User: How can a small helical binder cover a patch where greasy side chains lie among charged ones, without paying too much to strip water from those charges? The target is an MmcB-related DNA repair protein from Alphaproteobacteria.

Target: MSNASATPKDKQITNYLSAERITKAVASFFQEMGDATLSEFTLKTGRRVDLIALSRSQHITIVEVKSSLTDFSSDKKWQNYLDWADQFYFAVAENFPVERLADEMRCGILITDGFDTHILREAPLRKLPTQRRTHLIRRLAFAAMTRLSA

Starting binder: MTERERGMLIILEGFREVLERRPYRPIYVRFLERQLAEAEPGSEVARVIRELLAMAERKRRREEAEERRR

Predicted structure:
Amino acid sequence: MSNASATPKDKQITNYLSAERITKAVASFFQEMGDATLSEFTLKTGRRVDLIALSRSQHITIVEVKSSLTDFSSDKKWQNYLDWADQFYFAVAENFPVERLADEMRCGILITDGFDTHILREAPLRKLPTQRRTHLIRRLAFAAMTRLSA
Amino acid sequence: MTERERGMLIILEGFREVLERRPYRPIYVRFLERQLAEAEPGSEVARVIRELLAMAERKRRREEAEERRR
Repeated sequence: MSNASATPKDKQITNYLSAERITKAVASFFQEMGDATLSEFTLKTGRRVDLIALSRSQHITIVEVKSSLTDFSSDKKWQNYLDWADQFYFAVAENFPVERLADEMRCGILITDGFDTHILREAPLRKLPTQRRTHLIRRLAFAAMTRLSA
Repeated sequence: MTERERGMLIILEGFREVLERRPYRPIYVRFLERQLAEAEPGSEVARVIRELLAMAERKRRREEAEERRR
């Protein structure tokens, strides 16, 4: 059943930037810093992340895109990603009501207008164990090479 | 103080750290000005935003001066 309390602002945000545009802008942001990125990557747990970035020093960042308030949830599903990245960010459009993300202190916030992207709040660092990092990088390599061969 | 205002103050506190640690970017001012336009005049949110705008301007000037002396 749809949420009857949705406001005009909520609908306005949905019409402004799509999840695809946010994802592309954020991917470019990481790529400009020298990272490799992969979208719609499936973790060993079976959950699919919107974007994952891998730095040359093997730093792993997961990004979840929030394109509308109907995507926003108080449930804890995003917590599963915390154990699979060194840093975790929510990425939102410039006109998203970012105060709605204030209490999620275990995440950073990226904000974009579709062209430029910036960090609004730094993600806390939670260093991955070495064995999990190695396993994740191998899975990323296989996934990326498979997509290139498709 | 409203729930929205409480959330925004938390966001702004985190953003203070970004302004302190990272190079100046014009998009920082654009974000702050957008939030100031929506804030209640005289509110604590408005006051903190103005403080951060002043911080961003000082950072911009410092970085421009450094570039001229390079």

Expert: It has to match both shape and charge. Every structure here is a computed model, and every outcome a prediction rather than a measurement. Mutations are always in the binder, and residues numbered above 70 belong to the target, as do lower ones where stated.

User: The first trial puts proline in place of Tyr28, a loop residue against His118, and tryptophan in place of Phe31, which meets Val98, Ile111 and Leu120 from the second helix. What happens?

Expert: The pair is predicted to boost binding, and this becomes the current lead. Trp31 keeps those contacts and reaches Glu94. Pro28 stays against His118, which gains a backbone hydrogen bond with Pro26, although Arg30 loses its salt bridge to Glu94. A broader ring and a stiffer loop may both help.

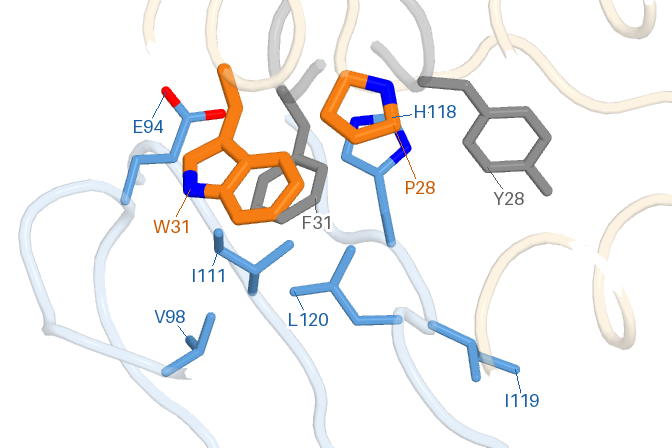
Tryptophan in place of Phe31 and proline in place of Tyr28 near Val98, His118 and Leu120, with old side chains gray, new ones orange and target residues blue. These views use one predicted model apiece and draw its polar contacts as dashes; the text follows the consensus of the predictions, so the two can differ.

User: In the first helix, Ile11 touches Val98, Ala102 and Leu120, while Phe15 rests on Leu120 and shares a backbone hydrogen bond with it. What about glutamate in place of Ile11, tyrosine in place of Phe15 and isoleucine in place of Arg25, a loop residue grazing target Phe29?

Expert: That is a far poorer predicted binder. Glu11 pairs with Arg121 but leaves Leu120, Tyr15 loses the backbone bond, and Ile25 makes no lasting contact. Burying a charge against nonpolar surface probably costs more than the salt bridge repays.

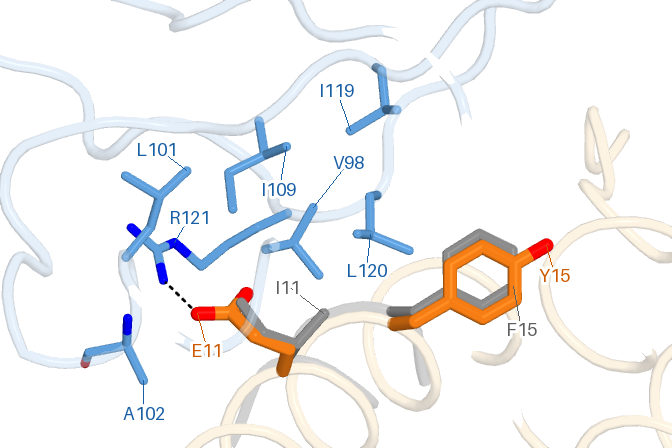
Glutamate in place of Ile11 and tyrosine in place of Phe15, near Val98, Ala102, Leu120 and Arg121.

User: And tyrosine in place of Ile11, with histidine in place of Arg6, the first-helix partner of Asp103?

Expert: These are predicted to destabilize the complex greatly. His6 only brushes Asp103. Tyr11 adds contacts with Ile109 and Arg121, but the binder shifts, suggesting that the ring is too bulky for the original fit.

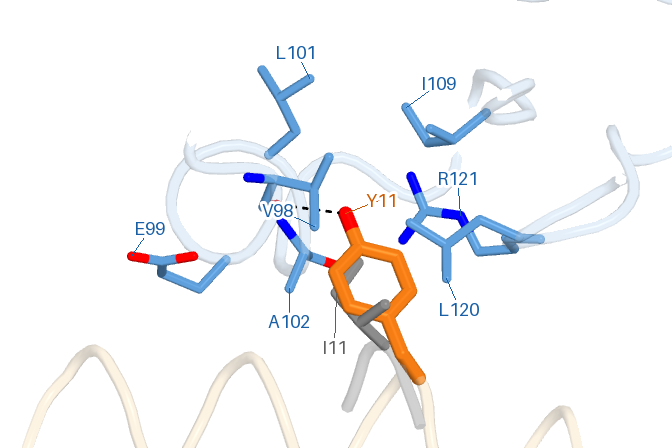
Tyrosine in place of Ile11, near Val98, Ala102, Ile109 and Leu120.

User: Met8 lies against Glu99, and the loop's Arg22 touches Ile119 and pairs with Glu122. What of glutamate in place of Met8, tyrosine in place of Arg22 and aspartate in place of Arg25?

Expert: Binding is predicted to diminish sharply. None of the new residues holds a contact, the binder moves, and Arg4 and Arg6 lose their salt bridges too. The acidic target surface plausibly repels the added negative charge.

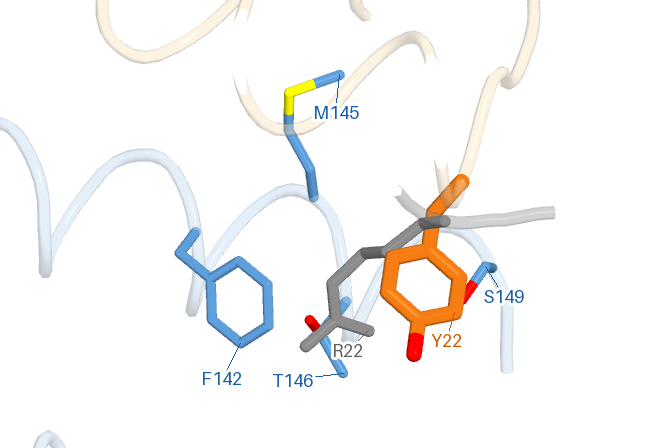
Tyrosine in place of Arg22, with the old binder overlaid on the new pose, near Phe142, Met145 and Thr146.

User: Suppose the earlier residues return, tyrosine in place of Pro28 and phenylalanine in place of Trp31, alongside isoleucine in place of Val18, which touches Ile119 and Arg121?

Expert: The result is a poorer predicted binder. It sits differently, with Ile18 missing Arg121, Phe31 missing Glu94, and the Pro26 hydrogen bond gone. Undoing the earlier gain may explain this, though Ile18 could contribute.

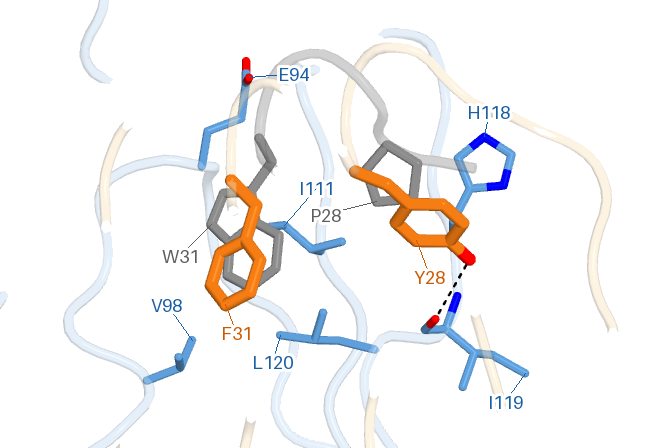
Phenylalanine in place of Trp31 and tyrosine in place of Pro28, near Glu94, Ile111 and His118.

User: Back at the Glu99 and Glu122 contacts, how about valine in place of Met8 and isoleucine in place of Arg22, plus leucine in place of Arg25?

Expert: This set is predicted to destabilize the complex severely. No reliable arrangement emerges, so contacts cannot explain it. Both trials that remove Arg22 fare badly, but both also change Met8 and Arg25.

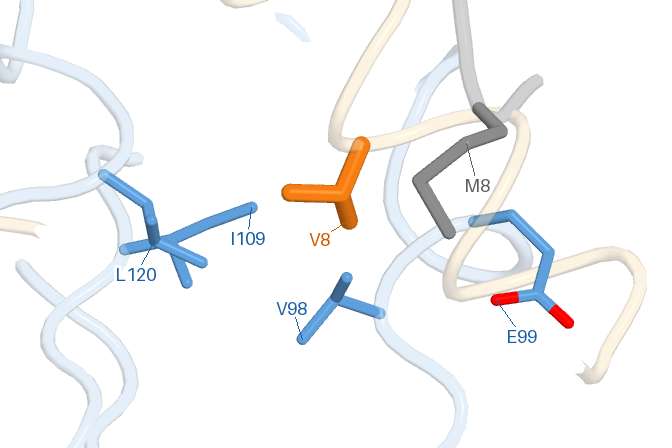
Valine in place of Met8, overlaid on the current lead's pose near Val98 and Glu99.

User: Gly7 skims Glu99 and Ala102. What follows from aspartate in place of Gly7, with arginine in place of Ile11 and methionine in place of Trp31 on the nonpolar patch?

Expert: Predicted binding diminishes greatly. The binder shifts, with Asp7 near the like-charged Glu99, Arg11 bonding to the backbone of Glu94 and Phe96, and Met31 touching only Glu94. Lost hydrophobic cover and charge repulsion are both likely costs.

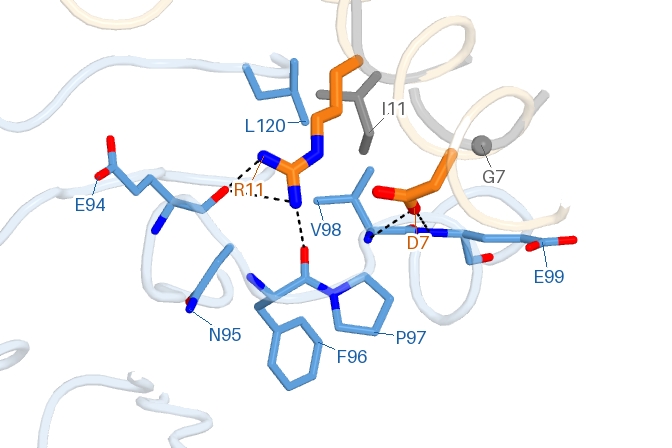
Arginine in place of Ile11 and aspartate in place of Gly7, with the old binder overlaid on the new pose, near Glu94, Phe96 and Glu99.

User: Gly14 hardly reaches Leu120, Arg25 grazes target Phe29, and Arg34 in the second helix skims Glu94. What about aspartate in place of Gly14, alanine in place of Arg25 and methionine in place of Arg34?

Expert: This is a better predicted binder and becomes the current lead. Asp14 forms a salt bridge with Arg121, Met34 lies against Glu94 and Asn95, and Ala25 stays clear. Pro26 trades its hydrogen bond for packing against His118. Turning marginal positions into real contacts probably helps, though no single mutation can take the credit.

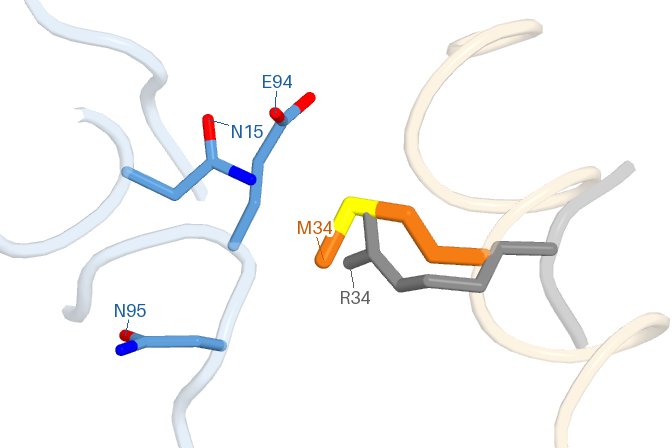
Methionine in place of Arg34, near target Asn15, Glu94 and Asn95.

User: Next come tyrosine in place of Asp14, methionine in place of Phe15 on Leu120, and histidine in place of Arg30, which again pairs with Glu94 in the current lead. How do they fare?

Expert: They are predicted to diminish binding. Tyr14 touches Met105 and Arg121, Met15 preserves the Leu120 contacts, and His30 hydrogen-bonds to Glu94. Giving up the salt bridges at positions 14 and 30 is the likeliest cause.

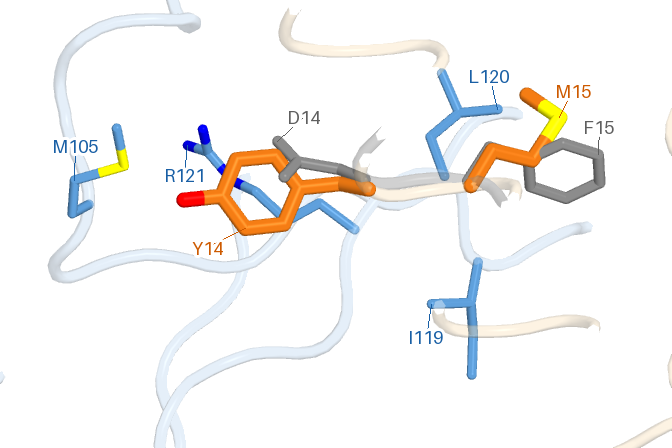
Tyrosine in place of Asp14 and methionine in place of Phe15, near Met105, Leu120 and Arg121.

User: What about proline in place of Arg6, the partner of Asp103, and glutamate in place of Trp31, which covers Val98, Ile111 and Leu120?

Expert: The variant is a much poorer predicted binder, with no dependable placement. Proline may disturb the first helix, while glutamate would bring a charge to nonpolar surface beside the acidic Glu94.

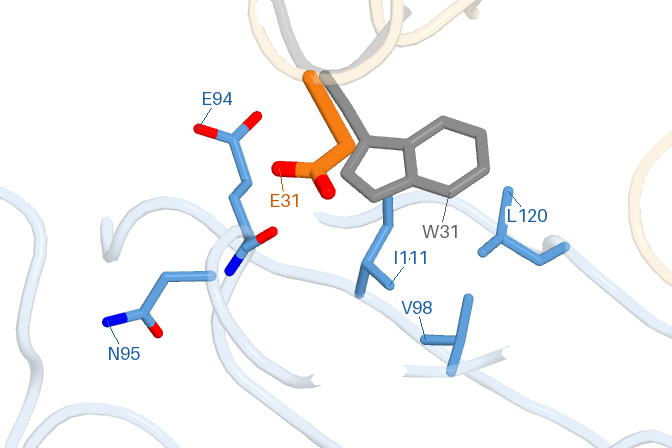
Glutamate in place of Trp31, overlaid on the current lead's pose near Glu94, Val98 and Ile111.

User: And proline in place of Arg6 with phenylalanine in place of Gln35, which just reaches Glu94?

Expert: This too is predicted to destabilize the complex greatly, and the binder's position is uncertain. The shared proline is a reasonable suspect because it lacks the backbone hydrogen that helices use, but it is not tested alone.

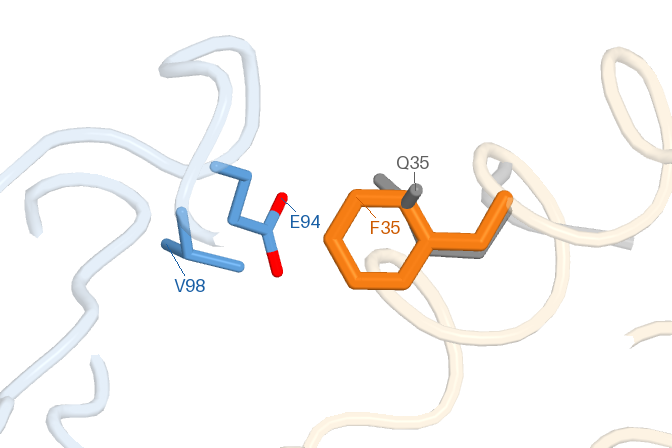
Phenylalanine in place of Gln35, overlaid on the current lead's pose near Glu94 and Val98.

User: Arg4, Arg6 and Asp14 pair with Glu99, Asp103 and Arg121, respectively. What happens with leucine in place of Arg4, lysine in place of Arg6 and asparagine in place of Asp14?

Expert: Predicted binding is about the same, so the current lead stays. Leu4 still touches Glu99 and Asn14 still touches Arg121, while Lys6 disengages. These salt bridges appear dispensable here, perhaps because water competes for exposed charges. That weakens the case for blaming the lost Asp14 bridge earlier.

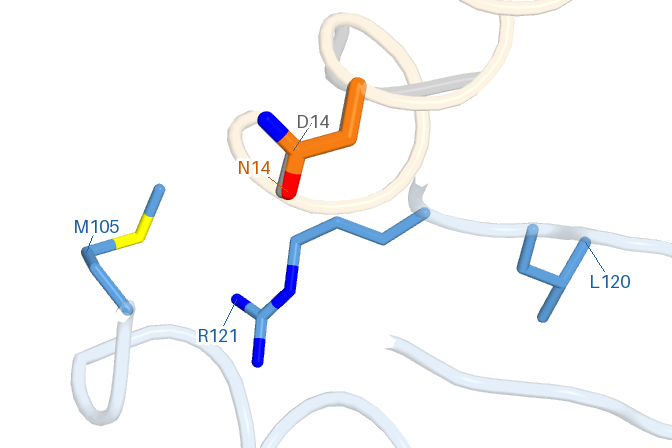
Asparagine in place of Asp14, near Met105, Leu120 and Arg121.

User: How about asparagine in place of Ile10, which rests on Ala102, and valine in place of Met34, which meets Glu94 and Asn95?

Expert: The complex is predicted to be about as stable. Asn10 only skims Ala102 and Asp103, and Val34 loses touch, suggesting that these edge contacts contribute little.

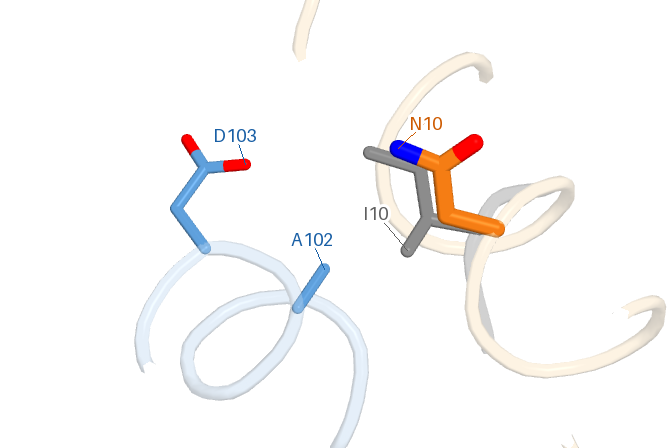
Asparagine in place of Ile10, near Ala102 and Asp103.

User: What of valine in place of Phe15, on Leu120, and glutamine in place of Ile27, a loop residue grazing His118?

Expert: Together they are predicted to diminish binding steeply, leaving no trustworthy complex to inspect. Short, branched valine may cover Leu120 poorly or weaken the helix, though the loop mutation could also matter.

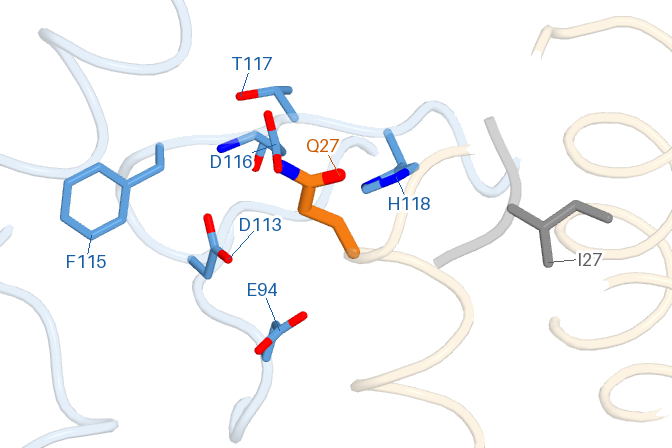
Glutamine in place of Ile27, overlaid on the current lead's pose near Asp113, Phe115 and His118.

User: Around Leu120 and Glu94, what comes of leucine in place of Phe15, phenylalanine in place of Trp31 and lysine in place of Met34?

Expert: That is a comparable predicted binder. Leu15 keeps both the packing and the backbone bond with Leu120, Phe31 covers Val98, Ile111 and Leu120, and Lys34 merely brushes Asn95. Preserving the hydrophobic center seems sufficient.

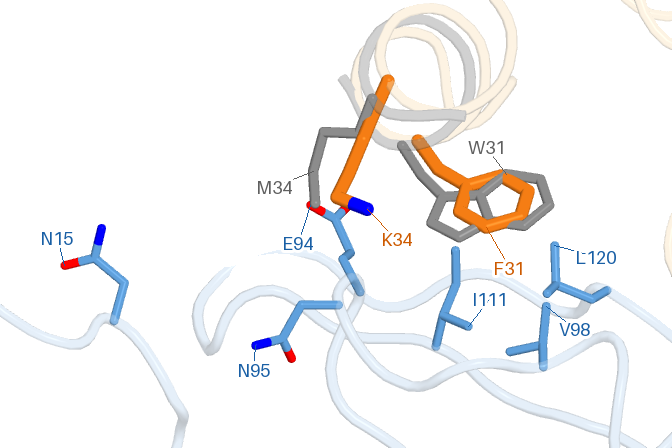
Phenylalanine in place of Trp31 and lysine in place of Met34, near Glu94, Asn95, Val98 and Ile111.

User: And glutamine in place of Arg6, alanine in place of Met8 and tyrosine in place of Phe15, at the contacts with Asp103, Glu99 and Leu120?

Expert: Predicted binding hardly changes. Gln6 lets go and Ala8 scarcely reaches Glu99, but Tyr15 keeps the Leu120 packing and backbone bond. This tolerance points toward Glu11 as the main problem in the earlier trial containing Tyr15.

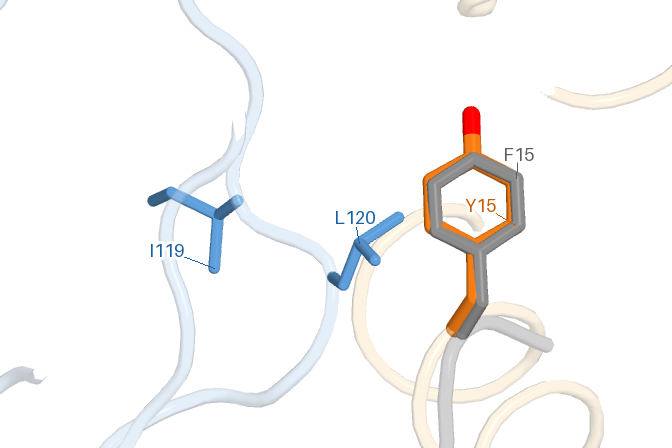
Tyrosine in place of Phe15, near Ile119 and Leu120.

User: What about just leucine in place of Phe15 and phenylalanine in place of Trp31, both on Leu120?

Expert: Predicted stability is again similar. Both keep their nonpolar contacts, although Phe31 misses Glu94. Tryptophan's extra reach therefore seems unnecessary in this setting.

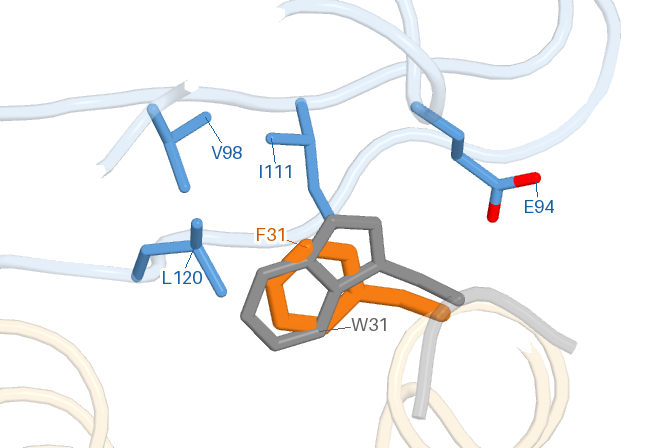
Phenylalanine in place of Trp31, near Glu94, Val98, Ile111 and Leu120.

User: Take leucine in place of Phe15 with two mutations beside Glu99, isoleucine in place of Arg4 and alanine in place of Gly7. What results?

Expert: It is a poorer predicted binder. Ile4 and Ala7 touch Glu99 and Leu15 holds Leu120, but the salt bridges at positions 4 and 6 disappear, as does packing by Met8 and Arg22. Since Leu15 and Leu4 are tolerated elsewhere, crowding by Ala7 or the branching of Ile4 may be responsible.

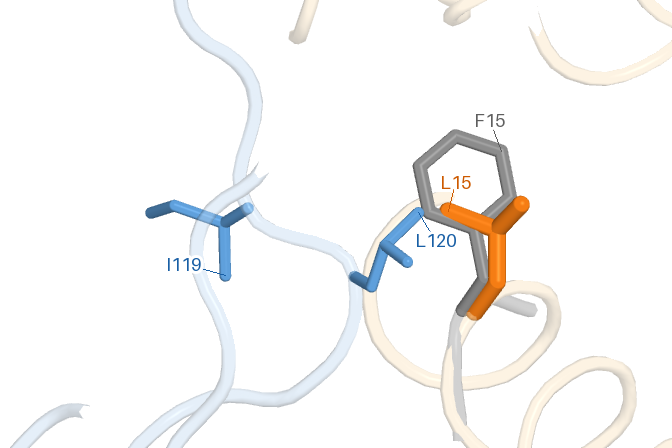
Leucine in place of Phe15, near Ile119 and Leu120.

User: Which design comes out best overall?

Expert: The current lead, a far better predicted binder than the start, carries Asp14, Ala25, Pro28, Trp31 and Met34.

Its sequence: MTERERGMLIILEDFREVLERRPYAPIPVRWLEMQLAEAEPGSEVARVIRELLAMAERKRRREEAEERRR

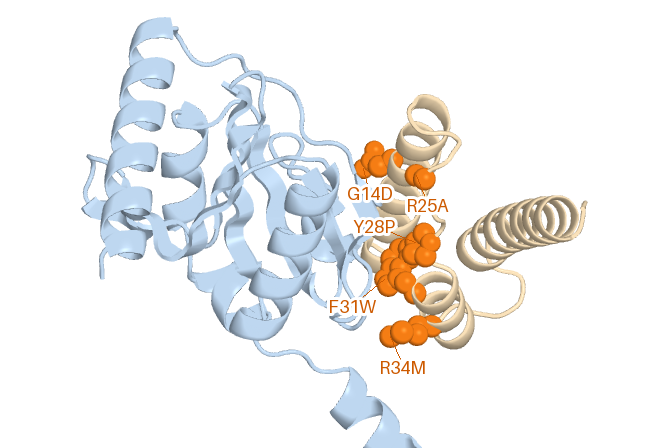
The final complex, with the target pale blue, the binder pale orange and side chains that differ from the start as orange spheres.

User: So what does this target want from a binder?

Expert: The predictions favor a hydrophobic center over Val98, Ala102, Ile111 and Leu120. That means isoleucine at binder position 11, tryptophan or phenylalanine at 31, and phenylalanine, leucine or tyrosine at 15, with its backbone bonded to Leu120.

Around that center, they favor keeping Val18 against Ile119, Arg22 paired with Glu122, Pro28 beside His118 and Arg30 near Glu94. Aspartate or asparagine suits position 14, facing Arg121, while positions 4, 6, 8, 10 and 34 tolerate some variation. Because the mutations come in groups, these preferences are inferences.

The predictions disfavor charge or a bulky ring at 11, glutamate at 31, valine at 15, proline at 6 in the first helix, and acidic side chains facing Glu99, where glycine remains the safest choice at 7.